Researcher: The target is a RidA family protein from Streptomyces: MTQKITRINPEHLHKTPGYHHITVVEAGRTAHLAGQCPLDRNGDLVGAGSLEKQIDQVVANAVTALAAVGAGPHHVVRSVIYVVSDQRELLAAAWRRLTESELGPAFTTASTLLGVAQLGFPGQLVEVDLTAALPD

The starting nanobody, numbered sequentially along its chain like the target, is: QVQLQESGGGLVQSGGSLRLSCAASRNDSAPLSMGWYRQAPGNQRELVASIFWEVLAEYVDSVKGRFTISRDIAENTVYLQMNSLNPEDTAVYYCKGRRYDDEKLQDYWGKGTQVTVSS

Predicted complex (target, then binder):
Amino acid sequence: MTQKITRINPEHLHKTPGYHHITVVEAGRTAHLAGQCPLDRNGDLVGAGSLEKQIDQVVANAVTALAAVGAGPHHVVRSVIYVVSDQRELLAAAWRRLTESELGPAFTTASTLLGVAQLGFPGQLVEVDLTAALPD
Amino acid sequence: QVQLQESGGGLVQSGGSLRLSCAASRNDSAPLSMGWYRQAPGNQRELVASIFWEVLAEYVDSVKGRFTISRDIAENTVYLQMNSLNPEDTAVYYCKGRRYDDEKLQDYWGKGTQVTVSS
């Protein structure tokens, strides 16, 4: 049985473009994924210098990680997106590509989008941190 | 479901200006993007301008420099400022919104508003 996931935007909070302020999950098993990075199986950066190519690799890695615990993008109840940038346009571009990707349903629940000065791996421009409510 | 309501169309002389507005119905979240498409008789509906969030705008080449799209997410409204209009801009203009419903990214369309540019 799949845990019930409820998305809530209270009337007195600002309108959100795609995500929701609150996600409520009934009791059950939860998977906390490590931040997904744009590395291939060998640990090599994919898409050096390209935010778009790095996002595509992070999406593939996130889908793989979710599948390993029997989950998919629609089981994601919380996400945090980190982008190496101080420009709103690049943050919007990252959100656009993520929401239009195979991982897109993950970003309809509670989410945070951040521009940061650096991420942990050399040349890394994006990282996505996910929490999923697992099916039985 | 999202409902879209356009306004601001009408008849204008060549060289004139119009401002279109489109309000999206209240719902749990605003669309990811909104935009404007147009259709002249006998033609396919074509993109005029689209904006993702309030930030990433794109335009068809024929309107660049003349049209400006903007959006107010708080008011759930998208605008199209149309300057330097010419008769080739005559069409029904449709508002589009794009959002997830269920697990599927879907497009929602308004009923359209007529823009007529006389020579």

Where does it sit?

Modeller: Against the target's loop around Lys15 to Gly18 and the helical surface from Glu89 to Thr108. The nanobody's CDR1 meets the loop, CDR2 covers Ala92, Trp95 and Arg96, and CDR3 reaches His74 and Pro105. All structures and outcomes here are computed, not measured.

Researcher: We begin with W53K+L56E+Y100M. What do those binder residues touch?

Modeller: Trp53 lies against the target's Pro17, Ala92, Trp95 and Leu113, and Leu56 against Glu89, Ala92 and Ala93. Tyr100 hydrogen-bonds to the Thr99 backbone and rests on Gly104, Pro105 and Thr108. Predicted binding is greatly reduced, and no reliable pose emerges. Losing so much nonpolar surface may be responsible, but no single mutation can be blamed.

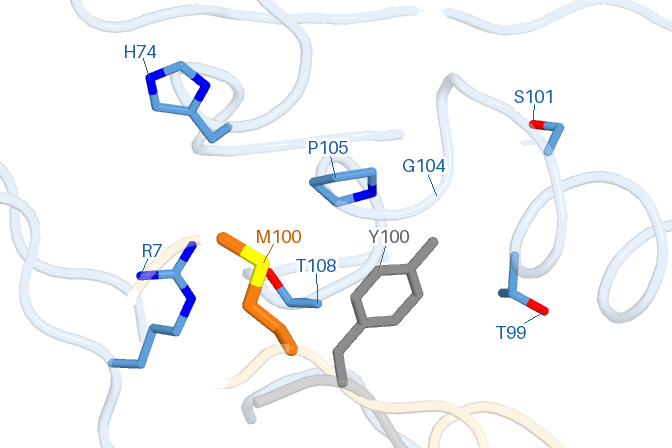
Y100M near the target's Thr99, Pro105 and Thr108, with the old side chain gray, the new orange and target residues blue. Each close-up shows one of several predicted models, with close polar atoms joined by dashes; the discussion ignores those that don't recur across predictions.

Researcher: What about Y100K alone, replacing that ring beside the target's Pro105?

Modeller: It is strongly disfavored by the calculation, again without a trustworthy pose. A flexible, charged lysine probably cannot reproduce tyrosine's flat packing and hydrogen bond.

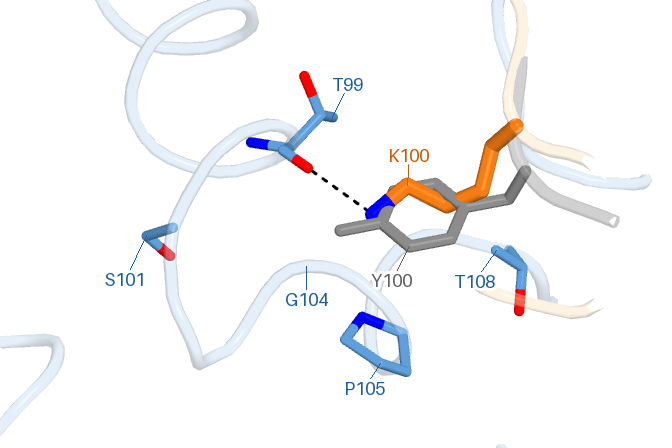
Y100K beside the target's Thr99, Gly104, Pro105 and Thr108.

Researcher: Next is D28T in CDR1. Asp28 makes a backbone hydrogen bond with the target's Asn9 and leans on His20.

Modeller: Predicted binding is essentially unchanged. Threonine only grazes the target's Lys15, so the old contacts seem dispensable.

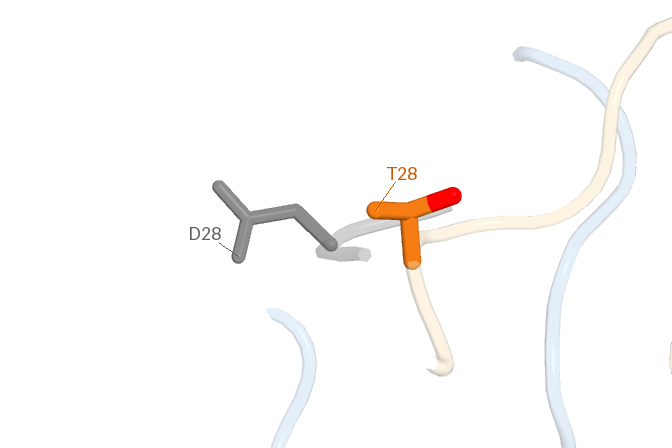
D28T, with the old binder overlaid on the new pose and no target residue close enough to draw.

Researcher: And S29N+L56H+E103N? Ser29 brushes the target's Asn9, Thr16 and Gly18 to His20, Leu56 sits by Ala92, and Glu103 touches His74.

Modeller: That is expected to be a weaker binder. Asn29 stays peripheral and Asn103 keeps the target's His74. His56 hydrogen-bonds to Glu89 and meets Arg96, but both it and the binder's Val55 lose Ala92. That lost packing could be the cost, though the mutations are not separated.

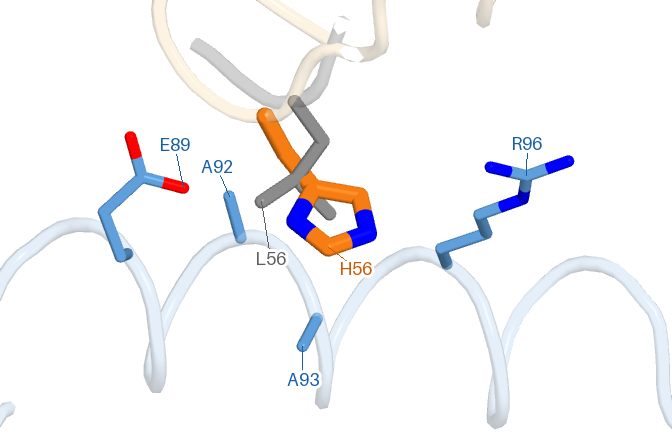
L56H among the target's Glu89, Ala92, Ala93 and Arg96.

Researcher: D28Q changes the aspartate by the target's Asn9 and His20 again.

Modeller: The calculation shows no real preference. Gln28 has no lasting contact, while the binder's Ala74 gains a backbone hydrogen bond with the target's Lys15. The aspartate again appears replaceable.

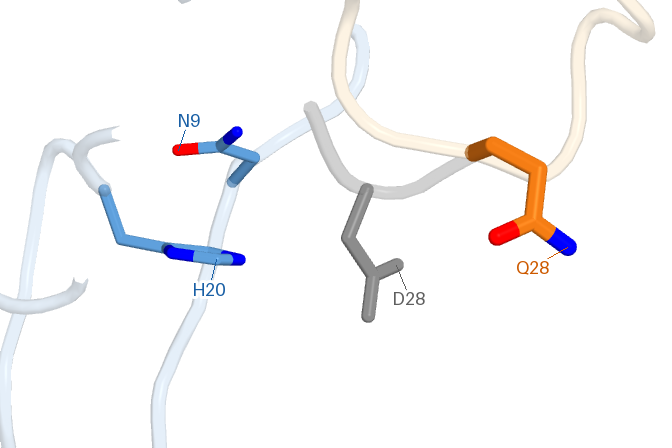
D28Q near the target's Asn9 and His20.

Researcher: Now R26K+P31D+F52I. Arg26 is near the target's likewise positive Lys15, Pro31 skims Pro17, and Phe52 presses on Trp95 and Arg96.

Modeller: This is predicted to diminish binding sharply. Lys26 makes no stable contact, Asp31 still skims Pro17, and Ile52 touches Ala92 and Arg96 but misses Trp95. Neighboring contacts shift too. Losing the aromatic partner for the target's Trp95 is one plausible cause.

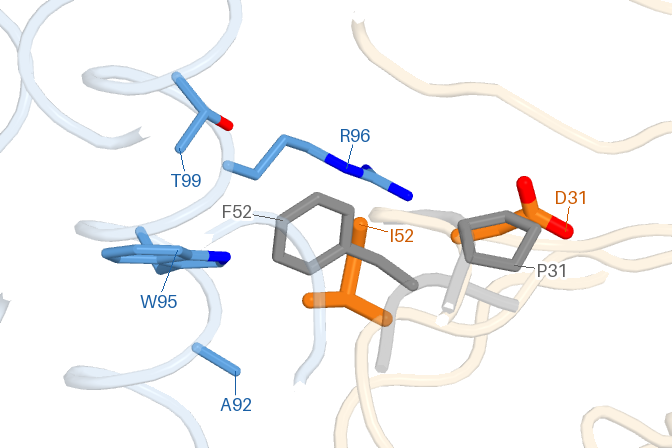
F52I and P31D with the target's Ala92, Trp95, Arg96 and Thr99.

Researcher: How does D28E+L32Y+F52L fare? Besides Asp28 and Phe52, it replaces Leu32, which touches the target's Gly18 and Thr99.

Modeller: It is expected to be a much weaker binder, and its placement is uncertain. Since position 28 tolerated other changes, crowding at 32 or the missing ring at 52 seems more likely to matter.

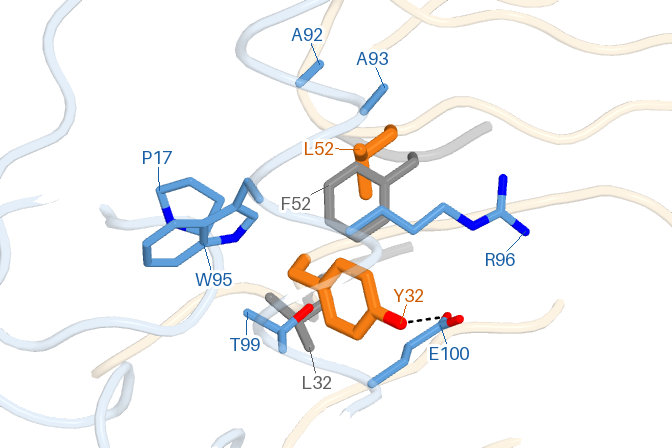
L32Y and F52L near the target's Pro17, Trp95, Arg96 and Thr99.

Researcher: And L32V, changing only that leucine between the target's Gly18 and Thr99?

Modeller: Predicted binding is reduced. Valine just brushes Pro17 and Gly18 and loses Thr99, so it is probably too short to span the gap.

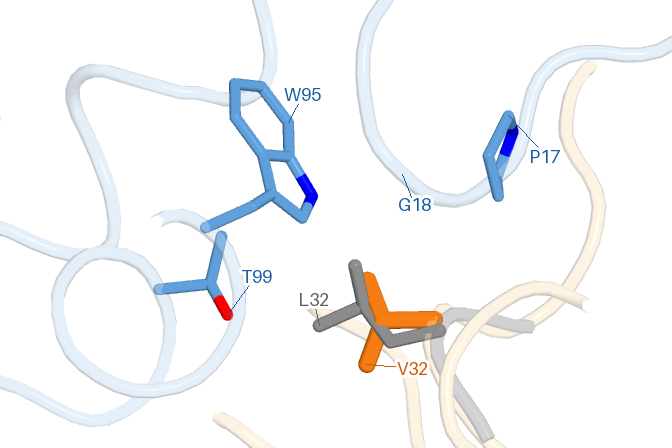
L32V near the target's Pro17, Gly18, Trp95 and Thr99.

Researcher: P31G+W53K+Y100D replaces the light touch on the target's Pro17 and the rings lying on Trp95 and Pro105.

Modeller: The calculation heavily disfavors it and finds no dependable pose. Removing Tyr100 might suffice, as the lysine round suggests, but the other mutations may contribute.

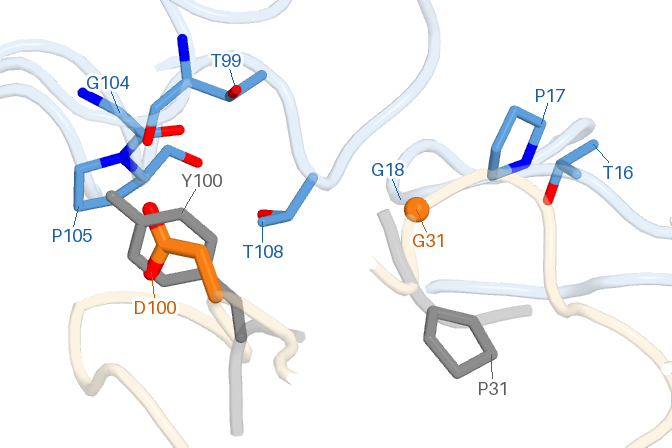
Y100D and P31G, overlaid on the earlier pose, near the target's Pro17, Thr99 and Pro105.

Researcher: Then S29D+P31F+E103Y. Ser29 and Pro31 lightly touch the target's loop, and Glu103 meets His74.

Modeller: Predicted binding is improved, making this the best design so far. Asp29 and Phe31 remain marginal contacts, while Tyr103 spreads across the target's Arg7, His74 and Pro105. CDR1 trades its backbone hydrogen bonds with Asn9, Thr16 and Gly18 for ones with Lys15. Tyrosine's broad face is an appealing explanation, but the credit is shared.

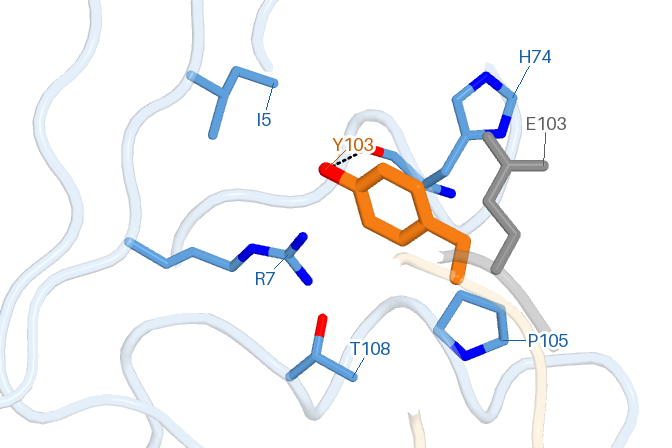
E103Y beside the target's Ile5, Arg7, His74, Pro105 and Thr108.

Researcher: With those carried forward, what does L32Q do to the leucine spanning the target's Gly18 and Thr99?

Modeller: It leaves predicted binding about level, so leucine stays. Glutamine hydrogen-bonds to Thr99, which the binder's Tyr100 now also packs against. Reach may matter more here than a nonpolar tip.

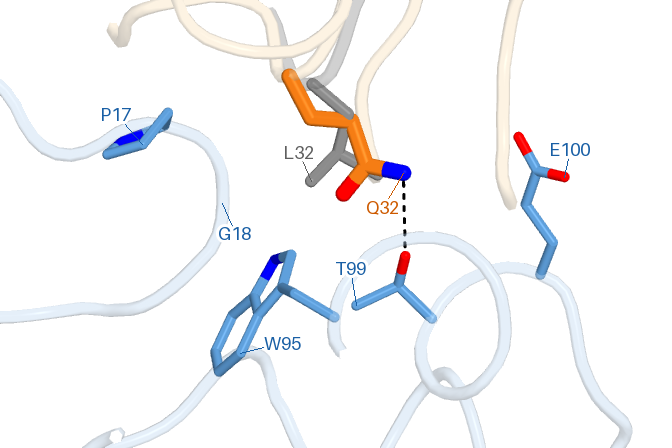
L32Q near the target's Pro17, Gly18 and Thr99.

Researcher: And A30V? Ala30 now rests on the target's Lys15.

Modeller: It is expected to bind about equally and is not kept. Valine retains that contact, while the binder's Asp28 loses its bond to Lys15 and Val55 leaves Glu89. The extra bulk apparently adds little.

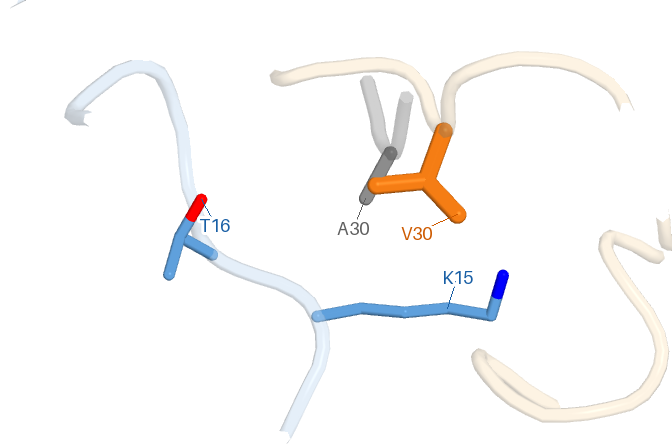
A30V beside the target's Lys15 and Thr16.

Researcher: L56W changes the leucine on the target's Glu89, Ala92 and Ala93.

Modeller: This one is predicted to diminish binding. Tryptophan holds only Ala93, suggesting that its large ring fits this helix face poorly.

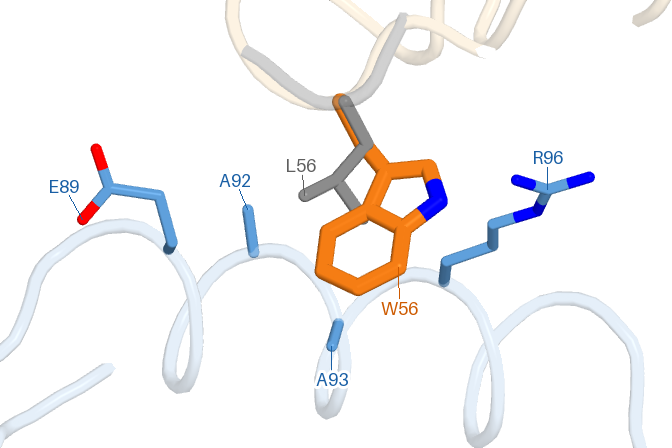
L56W by the target's Glu89, Ala92, Ala93 and Arg96.

Researcher: What of D29A+L32R+W53R? Asp29 grazes the target's Asn9 and His20, Leu32 reaches Thr99, and Trp53 covers the patch around Pro17.

Modeller: Predicted binding is drastically reduced, with no credible pose. Two arginines probably suit this largely nonpolar area badly, though neither is isolated.

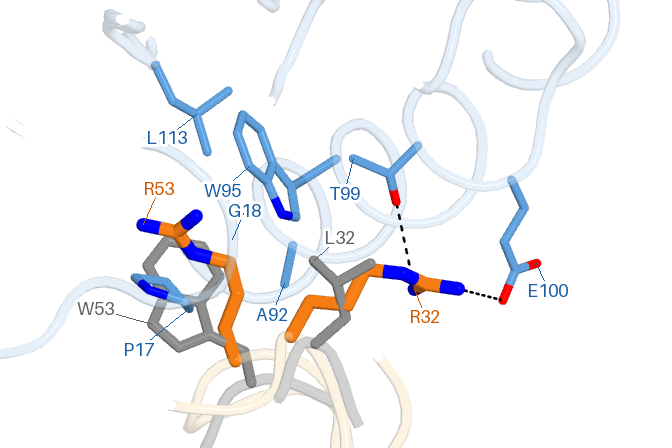
W53R and L32R near the target's Pro17, Ala92, Trp95 and Thr99.

Researcher: A57I alters a CDR2 residue with no persistent target contact.

Modeller: It is favored by the calculation and becomes the best design so far. Isoleucine makes no steady contact either, and the hydrogen bond to the target's Lys15 passes from the binder's Arg26 to Asn27. The contacts don't explain the gain.

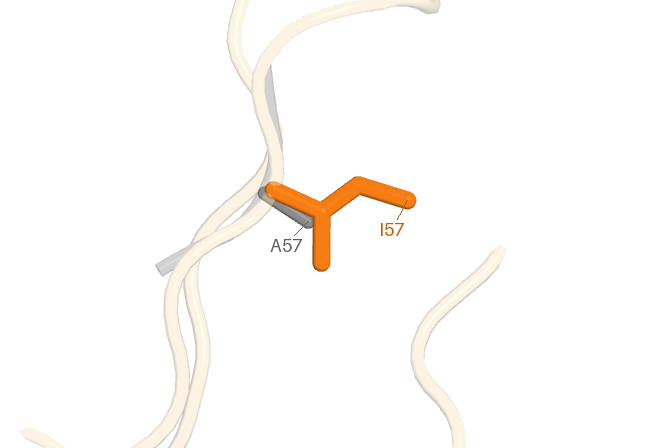
A57I, with no target residue close enough to draw.

Researcher: On that design, L56F? Leu56 now touches the target's Glu89, Ala92, Ala93 and Arg96.

Modeller: A weaker binder is expected. Phenylalanine keeps the same partners, but the binder's Val55 loses Glu89, and the Lys15 bond returns to Arg26. As with tryptophan, a rigid ring may fit less comfortably than leucine.

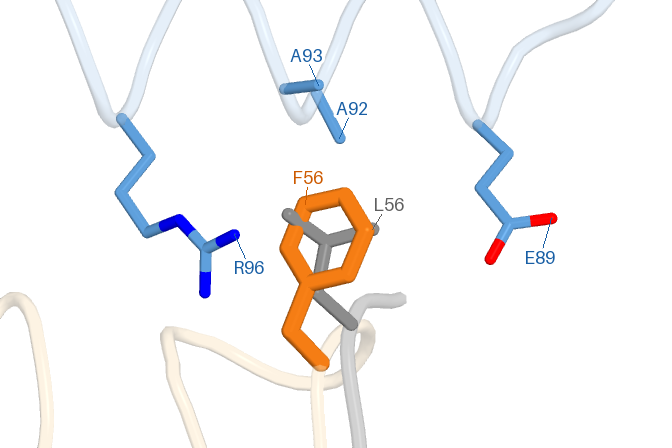
L56F against the target's Glu89, Ala92, Ala93 and Arg96.

Researcher: And F52L+L56F+E58D? Phe52 lies on the target's Trp95 and Arg96, Leu56 sits alongside, and Glu58 forms a salt bridge with Arg96.

Modeller: Together they are predicted to diminish binding severely. Leu52 touches Ala92 and Trp95, Phe56 keeps only Ala92, and the shorter Asp58 scarcely reaches Arg96. All three lose their hold on that arginine, which probably adds to the cost of L56F.

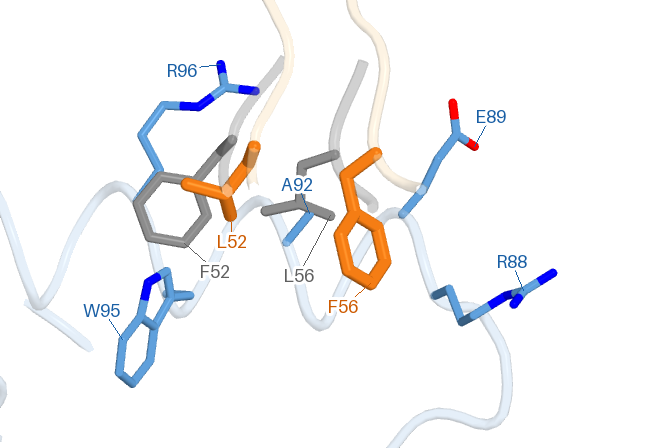
L56F and F52L near the target's Ala92, Trp95 and Arg96, with the old binder overlaid on the new pose.

Researcher: What about V55W? Val55 contacts the target's Arg88, Glu89 and Ala92.

Modeller: It is predicted to boost binding and is kept. Trp55 lies on the target's Pro17, Ala92 and Trp95, giving up Arg88 and Glu89, while the binder's Leu56 also leaves Glu89. The ring likely helps by bridging nonpolar surfaces on the loop and helix.

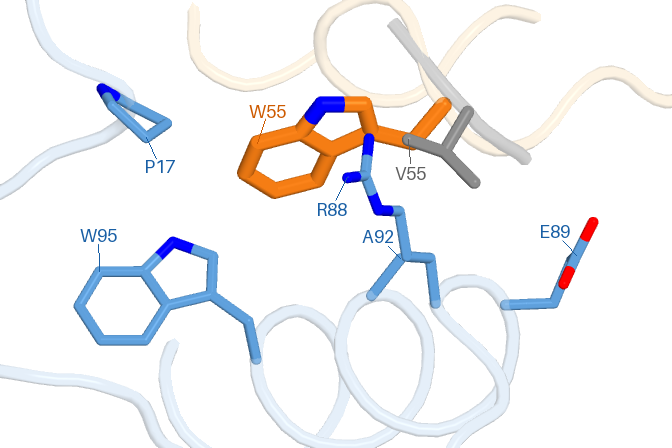
V55W with the target's Pro17, Arg88, Glu89, Ala92 and Trp95.

Researcher: Which design is best overall?

Modeller: That one, carrying S29D+P31F+V55W+A57I+E103Y. It is expected to be a far stronger binder than the start, and its interface is modelled with confidence: QVQLQESGGGLVQSGGSLRLSCAASRNDDAFLSMGWYRQAPGNQRELVASIFWEWLIEYVDSVKGRFTISRDIAENTVYLQMNSLNPEDTAVYYCKGRRYDDYKLQDYWGKGTQVTVSS

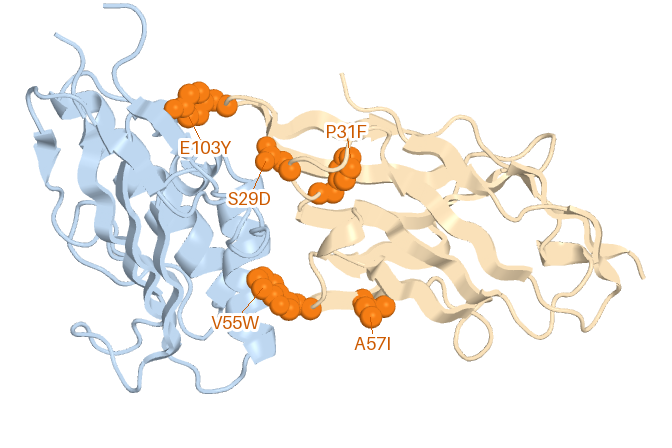
The final complex, with the target pale blue, the binder pale orange and side chains that differ from the start as orange spheres.

Researcher: So what does this target want from a binder?

Modeller: The predictions favor aromatic cover for its Pro17, Ala92, Trp95 and Arg96, supplied by the binder's Phe52, Trp53 and Trp55, although only position 55 is tested alone. They favor Tyr100 on the target's Gly104, Pro105 and Thr108, with Tyr103 plausibly extending that patch to Arg7 and His74.

Binder position 56 does best with leucine, 32 with leucine or glutamine, and 57 with isoleucine over alanine, for unclear reasons. The modelled salt bridges pair the binder's Glu58, Arg98 and Asp102 with the target's Arg96, Glu100 and Arg7, respectively. CDR1 holds the target's Lys15, with latitude at 28 and 30. The predictions argue against rings at 56, shortening 32 and lysine at 100 and, less certainly, against charge at 53 or removing the ring at 52.